Biochemist: Which surface does this binder cover?

Structural biologist: A mostly helical face of the C-terminal domain of glutathione S-transferase A from Pleuronectes platessa, where aromatic and aliphatic side chains lie among polar ones. Nothing here is measured: every structure and outcome is a prediction.

Biochemist: The target sequence is: CPAEQAMMYQRMFEGLTLAQKMADVIYYSWKVPEAERHDSAVKRNKENLSTELKLWEEYLQKTSGSFVAGKSFSLADVSVFPGVAYLFRFGLTEERYPQLTAYYNSLKERPSIKASWPPTWLESPQ

The starting minibinder, with 85 residues and three helices, is: MSEEFEKEKEEAKAFLRKLAKNMIKENNEEQGGLLSDKDVNDLAMEIILLLMIYPDGDEEAAEKYEKNRDRHDKAMEKVKEKGLD

Predicted complex (target, then binder):
């Protein structure tokens, strides 16, 4: 279906923005020399991530669904799920995200994803 | 950089590599196996490179992405061709 395929491409590339905003929060102290660090930058990075996560909440609600581009598991989920997995692994859920939580809990049970976890992630529950 | 951070980056890269490959393989099987094993690996590599650019902030990852974009486009053309059948 052309419309479903177009949505897949759109969400696939939008997933890169999520990954970027996650990295800005997770890797700030590793990327920014101590002399250049500011609490205001940390706060801004967290706010940027929060705004992005709310957008993905809306996307998931609009699909009525389990998947980011529509009714079916697609390459868009391959692009998006790694960021979502890091969200839950690093405890970046200070605000509740019910759609992302349902999405994460559903997809993590897929055979492909269950086979992929690092052993340390399985031993260190959220 | 600290040794802890370098170990975390390597674990993240290994995880992303494995995850993307497994998810793409599963998606391909659900779609009727339209992509060869090579096409699956090419798509996985493309997505891995895209995801690695930002955790590393690394020009090397960006350069690898540009070199692999053609393989991504070819794999997506196969998906489009089957969707037109």
């Amino acid at each position: 279906c052309p419309a479903e395929q177009a949505m897949m491409y759109q969400r696939m590339f939008e997933g890169l923005t999520l990954a970027q905003k996650m990295a800005d929060v997770i890797y700030y102290s590793w990327k920014v020399p101590e002399a250049e660090r500011h609490d205001s930058a940390v706060k801004r990075n967290k706010e940027n991530l929060s705004t992005e996560l709310k957008l993905w909440e809306e996307y998931l609600q609009k699909t009525s669904g389990s998947f980011v581009a529509g009714k079916s598991f697609s390459l868009a989920d391959v692009s998006v799920f790694p960021g979502v997995a890091y969200l839950f692994r690093f405890g970046l859920t200070e605000e509740r995200y019910p759609q992302l939580t349902a999405y994460y809990n559903s997809l993590k049970e897929r055979p492909s994803i269950k086979a992929s976890w690092p052993p340390t992630w399985l031993e260190s529950p959220q | 950089m600290s040794e802890e951070f370098e170990k975390e980056k390597e674990e993240a890269k290994a995880f992303l590599r494995k995850l993307a490959k497994n998810m793409i393989k599963e998606n391909n099987e659900e779609q009727g196996g339209l992509l060869s094993d090579k096409d699956v690996n090419d798509l996985a590599m493309e997505i891995i490179l895209l995801l690695m650019i930002y955790p590393d902030g690394d020009e090397e990852a960006a350069e690898k992405y540009e070199k692999n974009r053609d393989r991504h486009d070819k794999a997506m053309e196969k998906v489009k061709e089957k969707g037109l059948d």

We compare each mutant with the baseline, the best design so far. In binder helix 1, Ala12 grazes target Tyr86, Asn22 hydrogen-bonds to target Ser116, and Met23 nestles against target Phe73, Val78, Phe81 and Ile113. Does Ala12Ile/Asn22Asp/Met23Leu damage binding?

Structural biologist: It does; predicted binding suffers. No reliable pose emerges, so the responsible change is unclear.

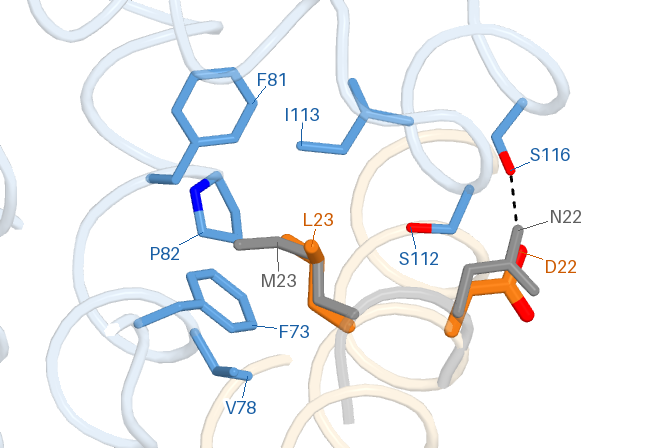
Met23Leu and Asn22Asp near target Phe73, Val78 and Ser116, with old side chains gray, new ones orange and target residues blue. Each close-up shows one of several predicted models, with close polar atoms joined by dashes; the text counts only contacts that most of the models share.

Biochemist: Binder Phe5 touches target Tyr27 and Trp30, Leu51 meets target Pro82, and Met76 meets target Tyr9. Phe5Leu/Leu51Met/Met76Val: good idea or bad?

Structural biologist: Neither, really; modelled binding holds steady. Leu5 keeps target Trp30, Met51 moves to target Ala19, and Val76 keeps target Tyr9. These hydrophobic replacements seem to do comparable work.

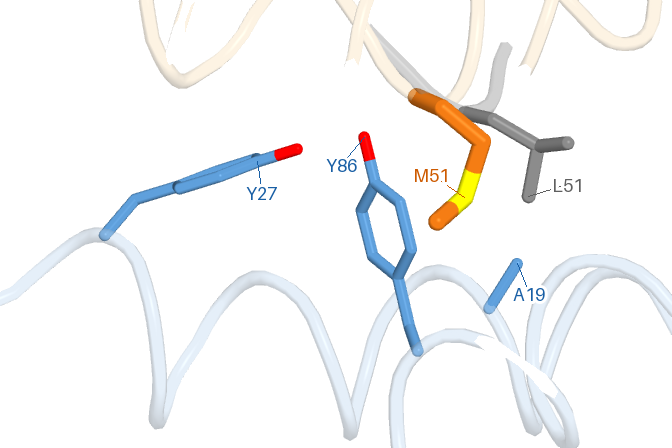
Leu51Met near target Ala19, Tyr27 and Tyr86, with the old binder overlaid on the new pose.

Biochemist: Should I prioritize Phe5Met/Gln31Leu/Met76Tyr? It revisits two of those sites and adds binder Gln31, which skims target Phe73.

Structural biologist: No particular reason; expected binding is about the same. Met5 keeps target Trp30, Leu31 has no lasting partner, and Tyr76 spreads across target Gln5, Met8 and Tyr9 without evident benefit.

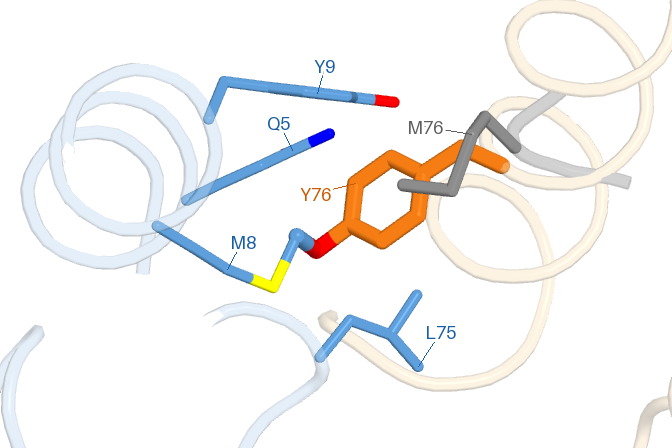
Met76Tyr beside target Gln5, Met8 and Tyr9.

Biochemist: Binder Glu26 forms a salt bridge with target Arg110 and a hydrogen bond with Ser112. Leu43 brushes target Leu75, and Lys80 brushes target Gln5 and Tyr9. Characterise Glu26Asn/Leu43Tyr/Lys80Leu.

Structural biologist: Unfavourable: computed binding suffers, and the binder's placement is uncertain. Neutral asparagine cannot keep the salt bridge, which may contribute.

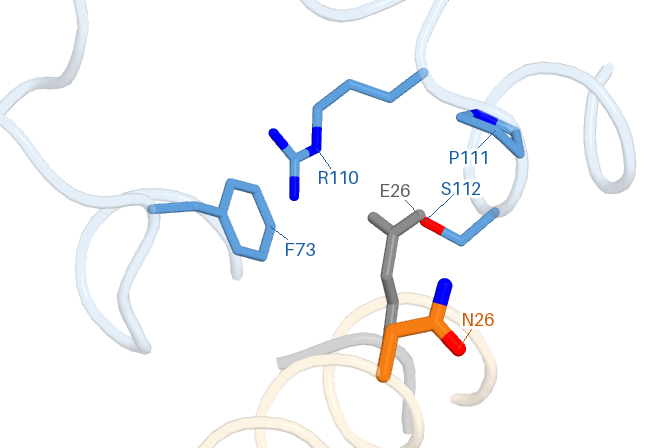
Glu26Asn near target Arg110 and Ser112.

Biochemist: Does Met76Phe alone, where binder helix 3 meets target Tyr9, hurt binding?

Structural biologist: It doesn't; predicted binding is stable. Phe76 touches target Met12 and has a backbone hydrogen bond with Tyr9. The position appears tolerant.

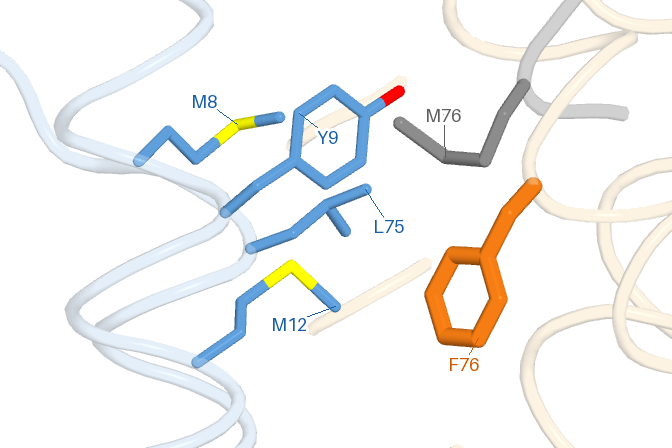
Met76Phe beside target Tyr9 and Met12.

Biochemist: Binder Ser2, Ala12 and Ala20 hardly reach target Trp30, Tyr86 and Val78, respectively. Is Ser2Tyr/Ala12Val/Ala20Ile a good idea?

Structural biologist: Neither good nor bad; modelled binding holds. The binder shifts, putting Tyr2 on target Ile26, Val12 on target Tyr86 and Phe90, and Ile20 on target Pro82. Losses elsewhere, including binder Phe15 against target Tyr86, may cancel those gains.

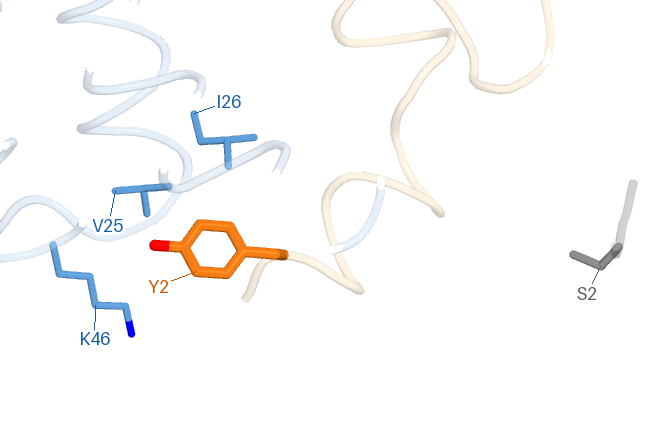
Ser2Tyr near target Val25, Ile26 and Lys46, with the old binder overlaid on the new pose.

Biochemist: Binder Phe15, in helix 1, sits among target Tyr86, Ser116, Trp117, Pro118 and Trp121. Should I prioritize Phe15Leu/Asn22Asp/Glu26His, which also alters the polar partners of target Ser116 and Arg110?

Structural biologist: No; predicted binding falls sharply, with no dependable pose. Losing an aromatic ring and a salt bridge together is a plausible cause, though the changes aren't separated.

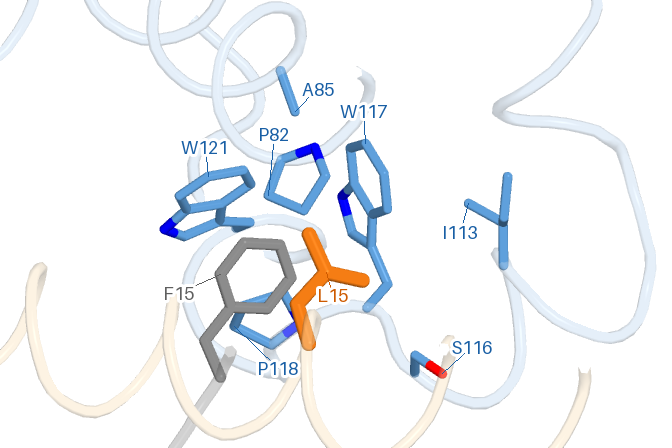
Phe15Leu among target Trp117, Pro118 and Trp121.

Biochemist: Characterise Phe15Trp/Asn27Gln/Asp85Arg. Besides that aromatic site, it involves binder Asn27, against target Phe73 and Ser74, and the terminal Asp85, which has no regular partner.

Structural biologist: Very favourable: computed binding improves greatly, and this becomes the baseline. In a shifted pose, Trp15 keeps the old ring's partners and adds target Pro82 and Ala85. Gln27 retains the same neighbours, while Arg85 forms salt bridges with target Glu14 and Glu52. Fuller packing and charge pairing could both help.

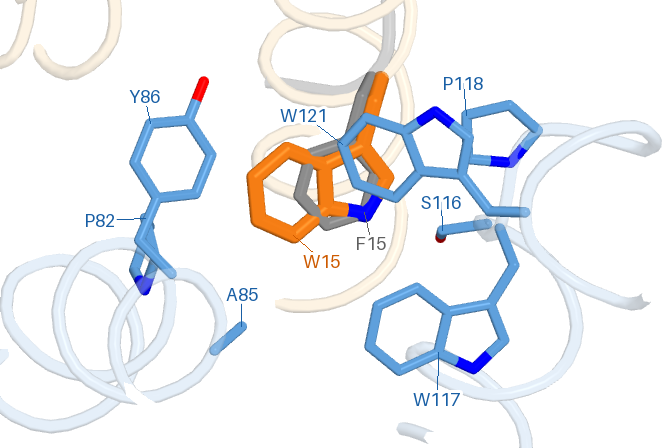
Phe15Trp among target Pro82, Ala85, Tyr86 and Trp121.

Biochemist: Binder Lys18 hydrogen-bonds to the backbone of target Ala115, Met23 occupies its hydrophobic patch, and Leu43 now rests on target Leu75. Does Lys18Met/Met23Gly/Leu43His damage binding?

Structural biologist: It does; expected binding suffers badly, and no convincing arrangement is found. Glycine removes the packing side chain and tends to destabilize helices, making it a likely contributor.

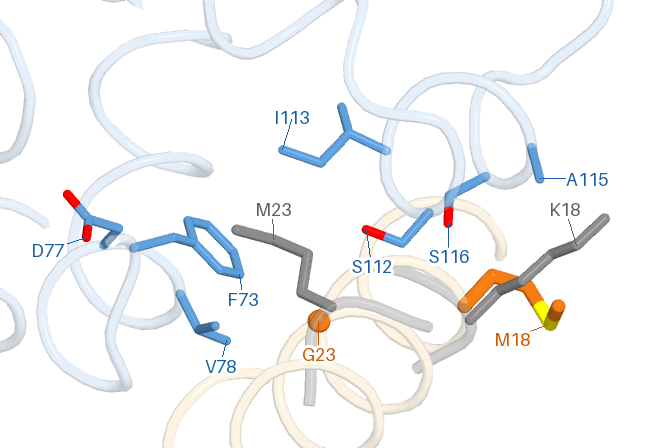
Met23Gly and Lys18Met near target Phe73, Val78 and Ala115.

Biochemist: Binder Lys9 touches target Trp30; Leu19 touches target Phe81, Pro82, Ile113 and Ser116; and Gln27 adjoins target Phe73 and Ser74. Lys9Met/Leu19Ile/Gln27Glu: good idea or bad?

Structural biologist: Bad idea; predicted binding drops. Met9 adds target Ile26, Tyr27 and Phe90, Ile19 trades target Pro82 for Trp117, and Glu27 adds target Leu75. However, binder Glu11 and Glu26 lose hydrogen bonds, which may outweigh the extra packing.

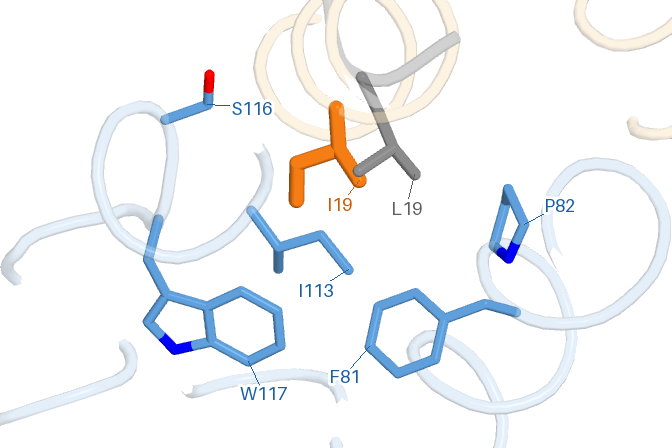
Leu19Ile among target Phe81, Pro82 and Trp117.

Biochemist: Pro55, in binder helix 2, leans on target Trp30. Should I prioritize Pro55Met?

Structural biologist: Yes; modelled binding rises substantially, and the change joins the baseline. The binder repositions, with Met55 against target Ala19, Ala23 and Tyr86. A flexible hydrophobic chain probably suits this surface, and removing proline may also relax the helix.

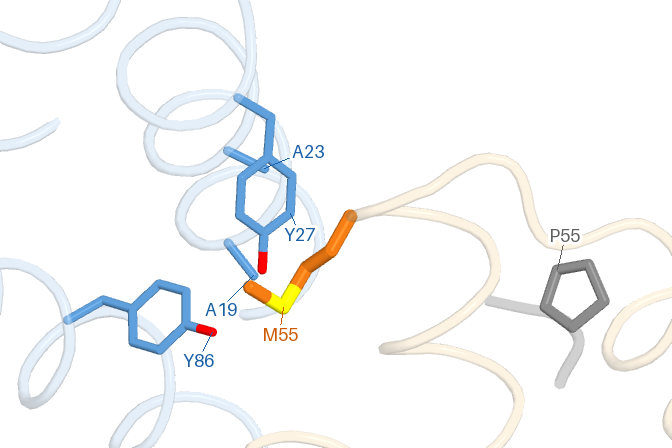
Pro55Met near target Ala19, Ala23 and Tyr86, with the old binder overlaid on the new pose.

Biochemist: Binder Ala20 grazes target Val78, Gln27 still meets target Phe73 and Ser74, and Asp56 forms a salt bridge with target Lys31. Characterise Ala20Val/Gln27Asn/Asp56Leu.

Structural biologist: Favourable: predicted binding improves, so all three carry forward. Val20 settles on target Val78, the restored Asn27 keeps both neighbours, and Leu56 lies against target Tyr27. Added hydrophobic contact may more than repay the lost salt bridge.

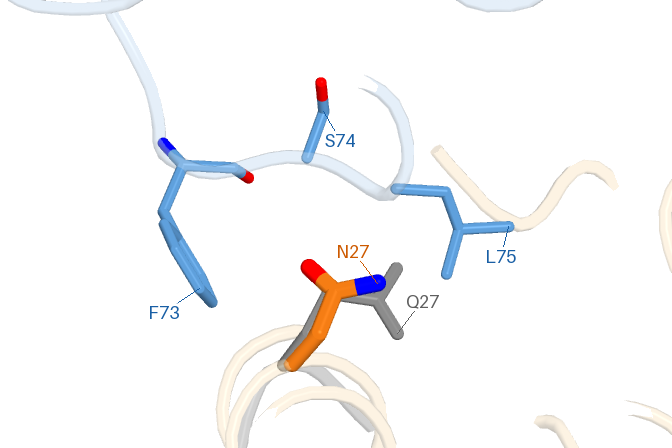
Gln27Asn beside target Phe73, Ser74 and Leu75.

Biochemist: Binder Glu8 now hydrogen-bonds to target Tyr27 and Tyr86 and pairs with Arg89. Binder Glu30 pairs with target Arg110, and Gln31 skims target Phe73. Does Glu8Tyr/Glu30Gly/Gln31Glu hurt?

Structural biologist: It does; computed binding weakens. Tyr8 touches target Tyr86, Phe90 and Trp121, while Gly30 and Glu31 make no persistent contact. Aromatic packing apparently fails to replace the lost charge pairs.

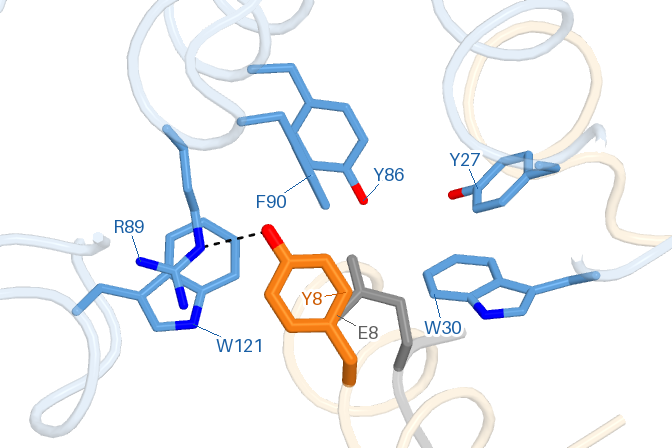
Glu8Tyr among target Tyr27, Tyr86, Arg89 and Phe90.

Biochemist: And Asn27Thr, where the binder meets target Phe73 and Ser74: good idea or bad?

Structural biologist: Neither; expected binding holds steady. Thr27 keeps both contacts and hydrogen-bonds to the backbone of target Phe73. Another small polar residue seems to serve equally well.

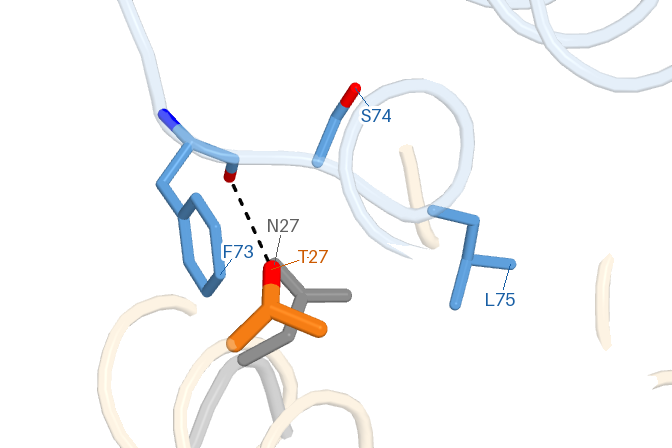
Asn27Thr beside target Phe73 and Ser74.

Biochemist: Binder Phe5 touches target Tyr27, Trp30 and Lys31, Ala12 brushes target Tyr86 and Trp121, and Trp15 fills the aromatic site. Should I prioritize Phe5Glu/Ala12Leu/Trp15Tyr?

Structural biologist: No particular reason; predicted binding is essentially unchanged. Glu5 makes only glancing contact, Leu12 reaches target Tyr27 and Tyr86, and Tyr15 keeps the aromatic partners but loses target Pro82 and Ala85. Gains and losses may balance.

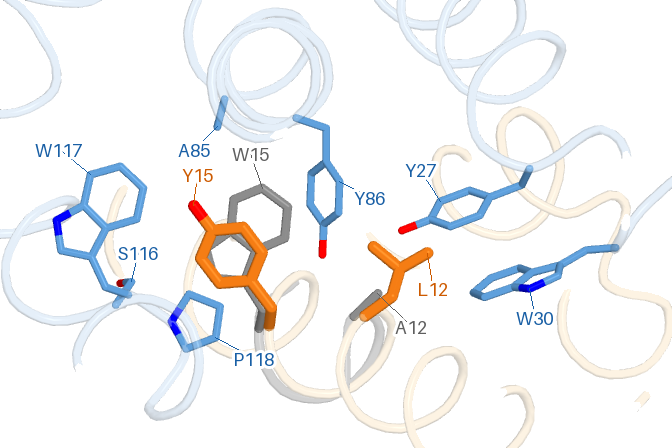
Trp15Tyr and Ala12Leu near target Tyr27, Tyr86 and Trp117.

Biochemist: Gly83, in the binder's tail, lightly touches target Gln5. Characterise Gly83Gln.

Structural biologist: Unfavourable: modelled binding suffers. Gln83 finds no stable partner, and binder Leu84 and Arg85 lose their packing and backbone hydrogen bond, respectively, with target Leu75. Glycine probably permits a backbone shape that seats the tail.

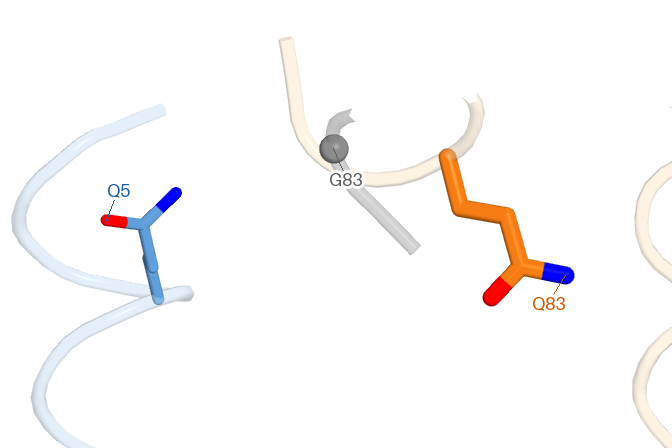
Gly83Gln near target Gln5.

Biochemist: Next door, binder Leu84 rests on target Leu75 and has a backbone hydrogen bond with Gln5. Does Leu84Ile damage binding?

Structural biologist: It doesn't; computed binding is stable. Ile84 keeps the hydrogen bond but leaves target Leu75, suggesting that this packing is dispensable.

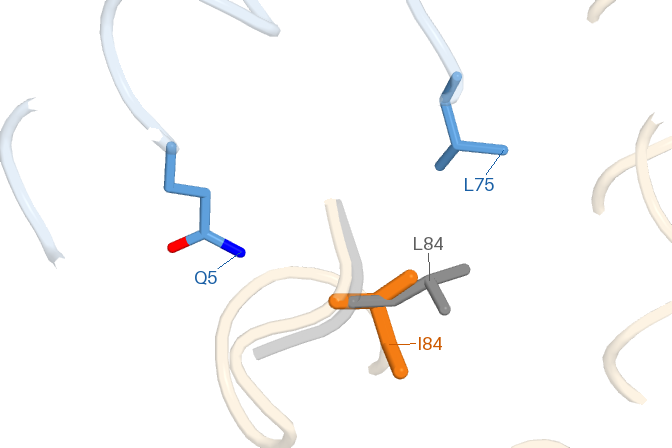
Leu84Ile near target Gln5 and Leu75.

Biochemist: Binder Glu8 holds its polar network, Met23 its hydrophobic patch, and Ile24 touches target Val78. Glu8Ser/Met23Phe/Ile24Met: good idea or bad?

Structural biologist: Bad idea; predicted binding drops steeply. Ser8 and Met24 disengage, and Phe23 exchanges target Phe81 and Ile113 for Ser74 and Leu75. Serine may be too short, and the ring may fit poorly where methionine lies.

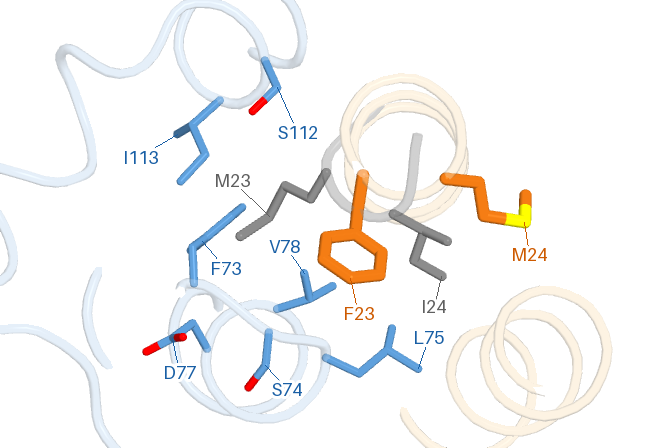
Met23Phe and Ile24Met near target Phe73, Leu75 and Val78.

Biochemist: Should I prioritize Glu8Thr/Met23Ile/Leu56Gln? It alters that same network and patch, plus binder Leu56 against target Tyr27.

Structural biologist: No; expected binding falls. Thr8 touches only target Trp30, and Ile23 loses target Phe81. Gln56 hydrogen-bonds to target Tyr27 and Tyr86, but apparently cannot make up for the missing salt bridge and packing.

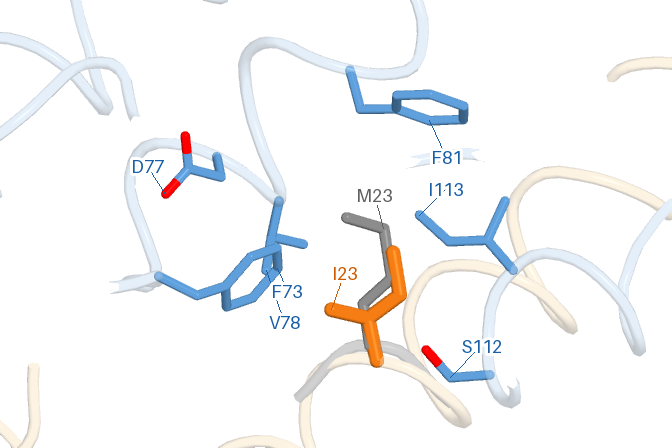
Met23Ile among target Phe73, Val78, Phe81 and Ile113.

Biochemist: Which design comes out best overall?

Structural biologist: The one carrying Phe15Trp/Ala20Val/Pro55Met/Asp56Leu/Asp85Arg. It is predicted to bind far better than the start, with a confidently modelled interface. Its sequence is: MSEEFEKEKEEAKAWLRKLVKNMIKENNEEQGGLLSDKDVNDLAMEIILLLMIYMLGDEEAAEKYEKNRDRHDKAMEKVKEKGLR

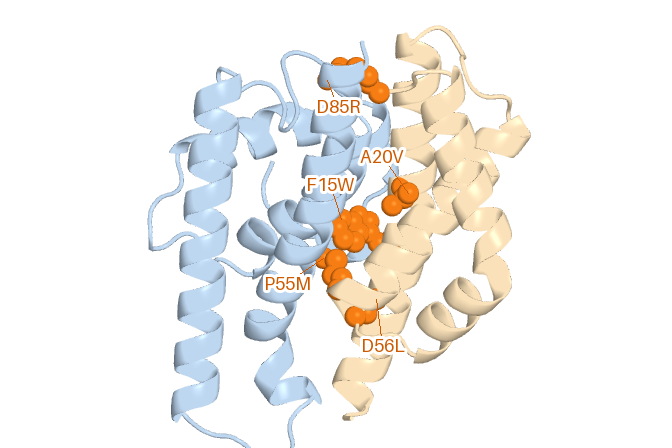
The final complex, with the target pale blue, the binder pale orange and side chains that differ from the start as orange spheres.

Biochemist: So what does this target want from a binder?

Structural biologist: The predictions favor a hydrophobic face on helix 1. That means an aromatic residue at 15, tryptophan in the best design, against target Tyr86, Trp117 and Trp121, followed by Leu19, Val20 and Met23 over the patch around target Val78, Phe81 and Ile113. Acidic residues flank that face, Glu8 pairing with target Arg89, and Glu26 and Glu30 with target Arg110, while Asn22 hydrogen-bonds to target Ser116.

On helix 2 they favor methionine at 55, the only gain traced to a single change, and probably leucine at 56. In the tail they favor Gly83. Arg85 belongs to the best design too, though there it meets target Glu4, Ser72 and Leu75 rather than forming its earlier salt bridges. Binder positions 5, 76 and 84 look tolerant, and 27 accepts asparagine or threonine.

The predictions argue against proline at 55, glutamine at 83, and replacing binder Glu8, Asn22, Met23 or Glu26, although the evidence for those four comes only from combined changes. Extra packing tends not to pay when it costs the surrounding polar contacts.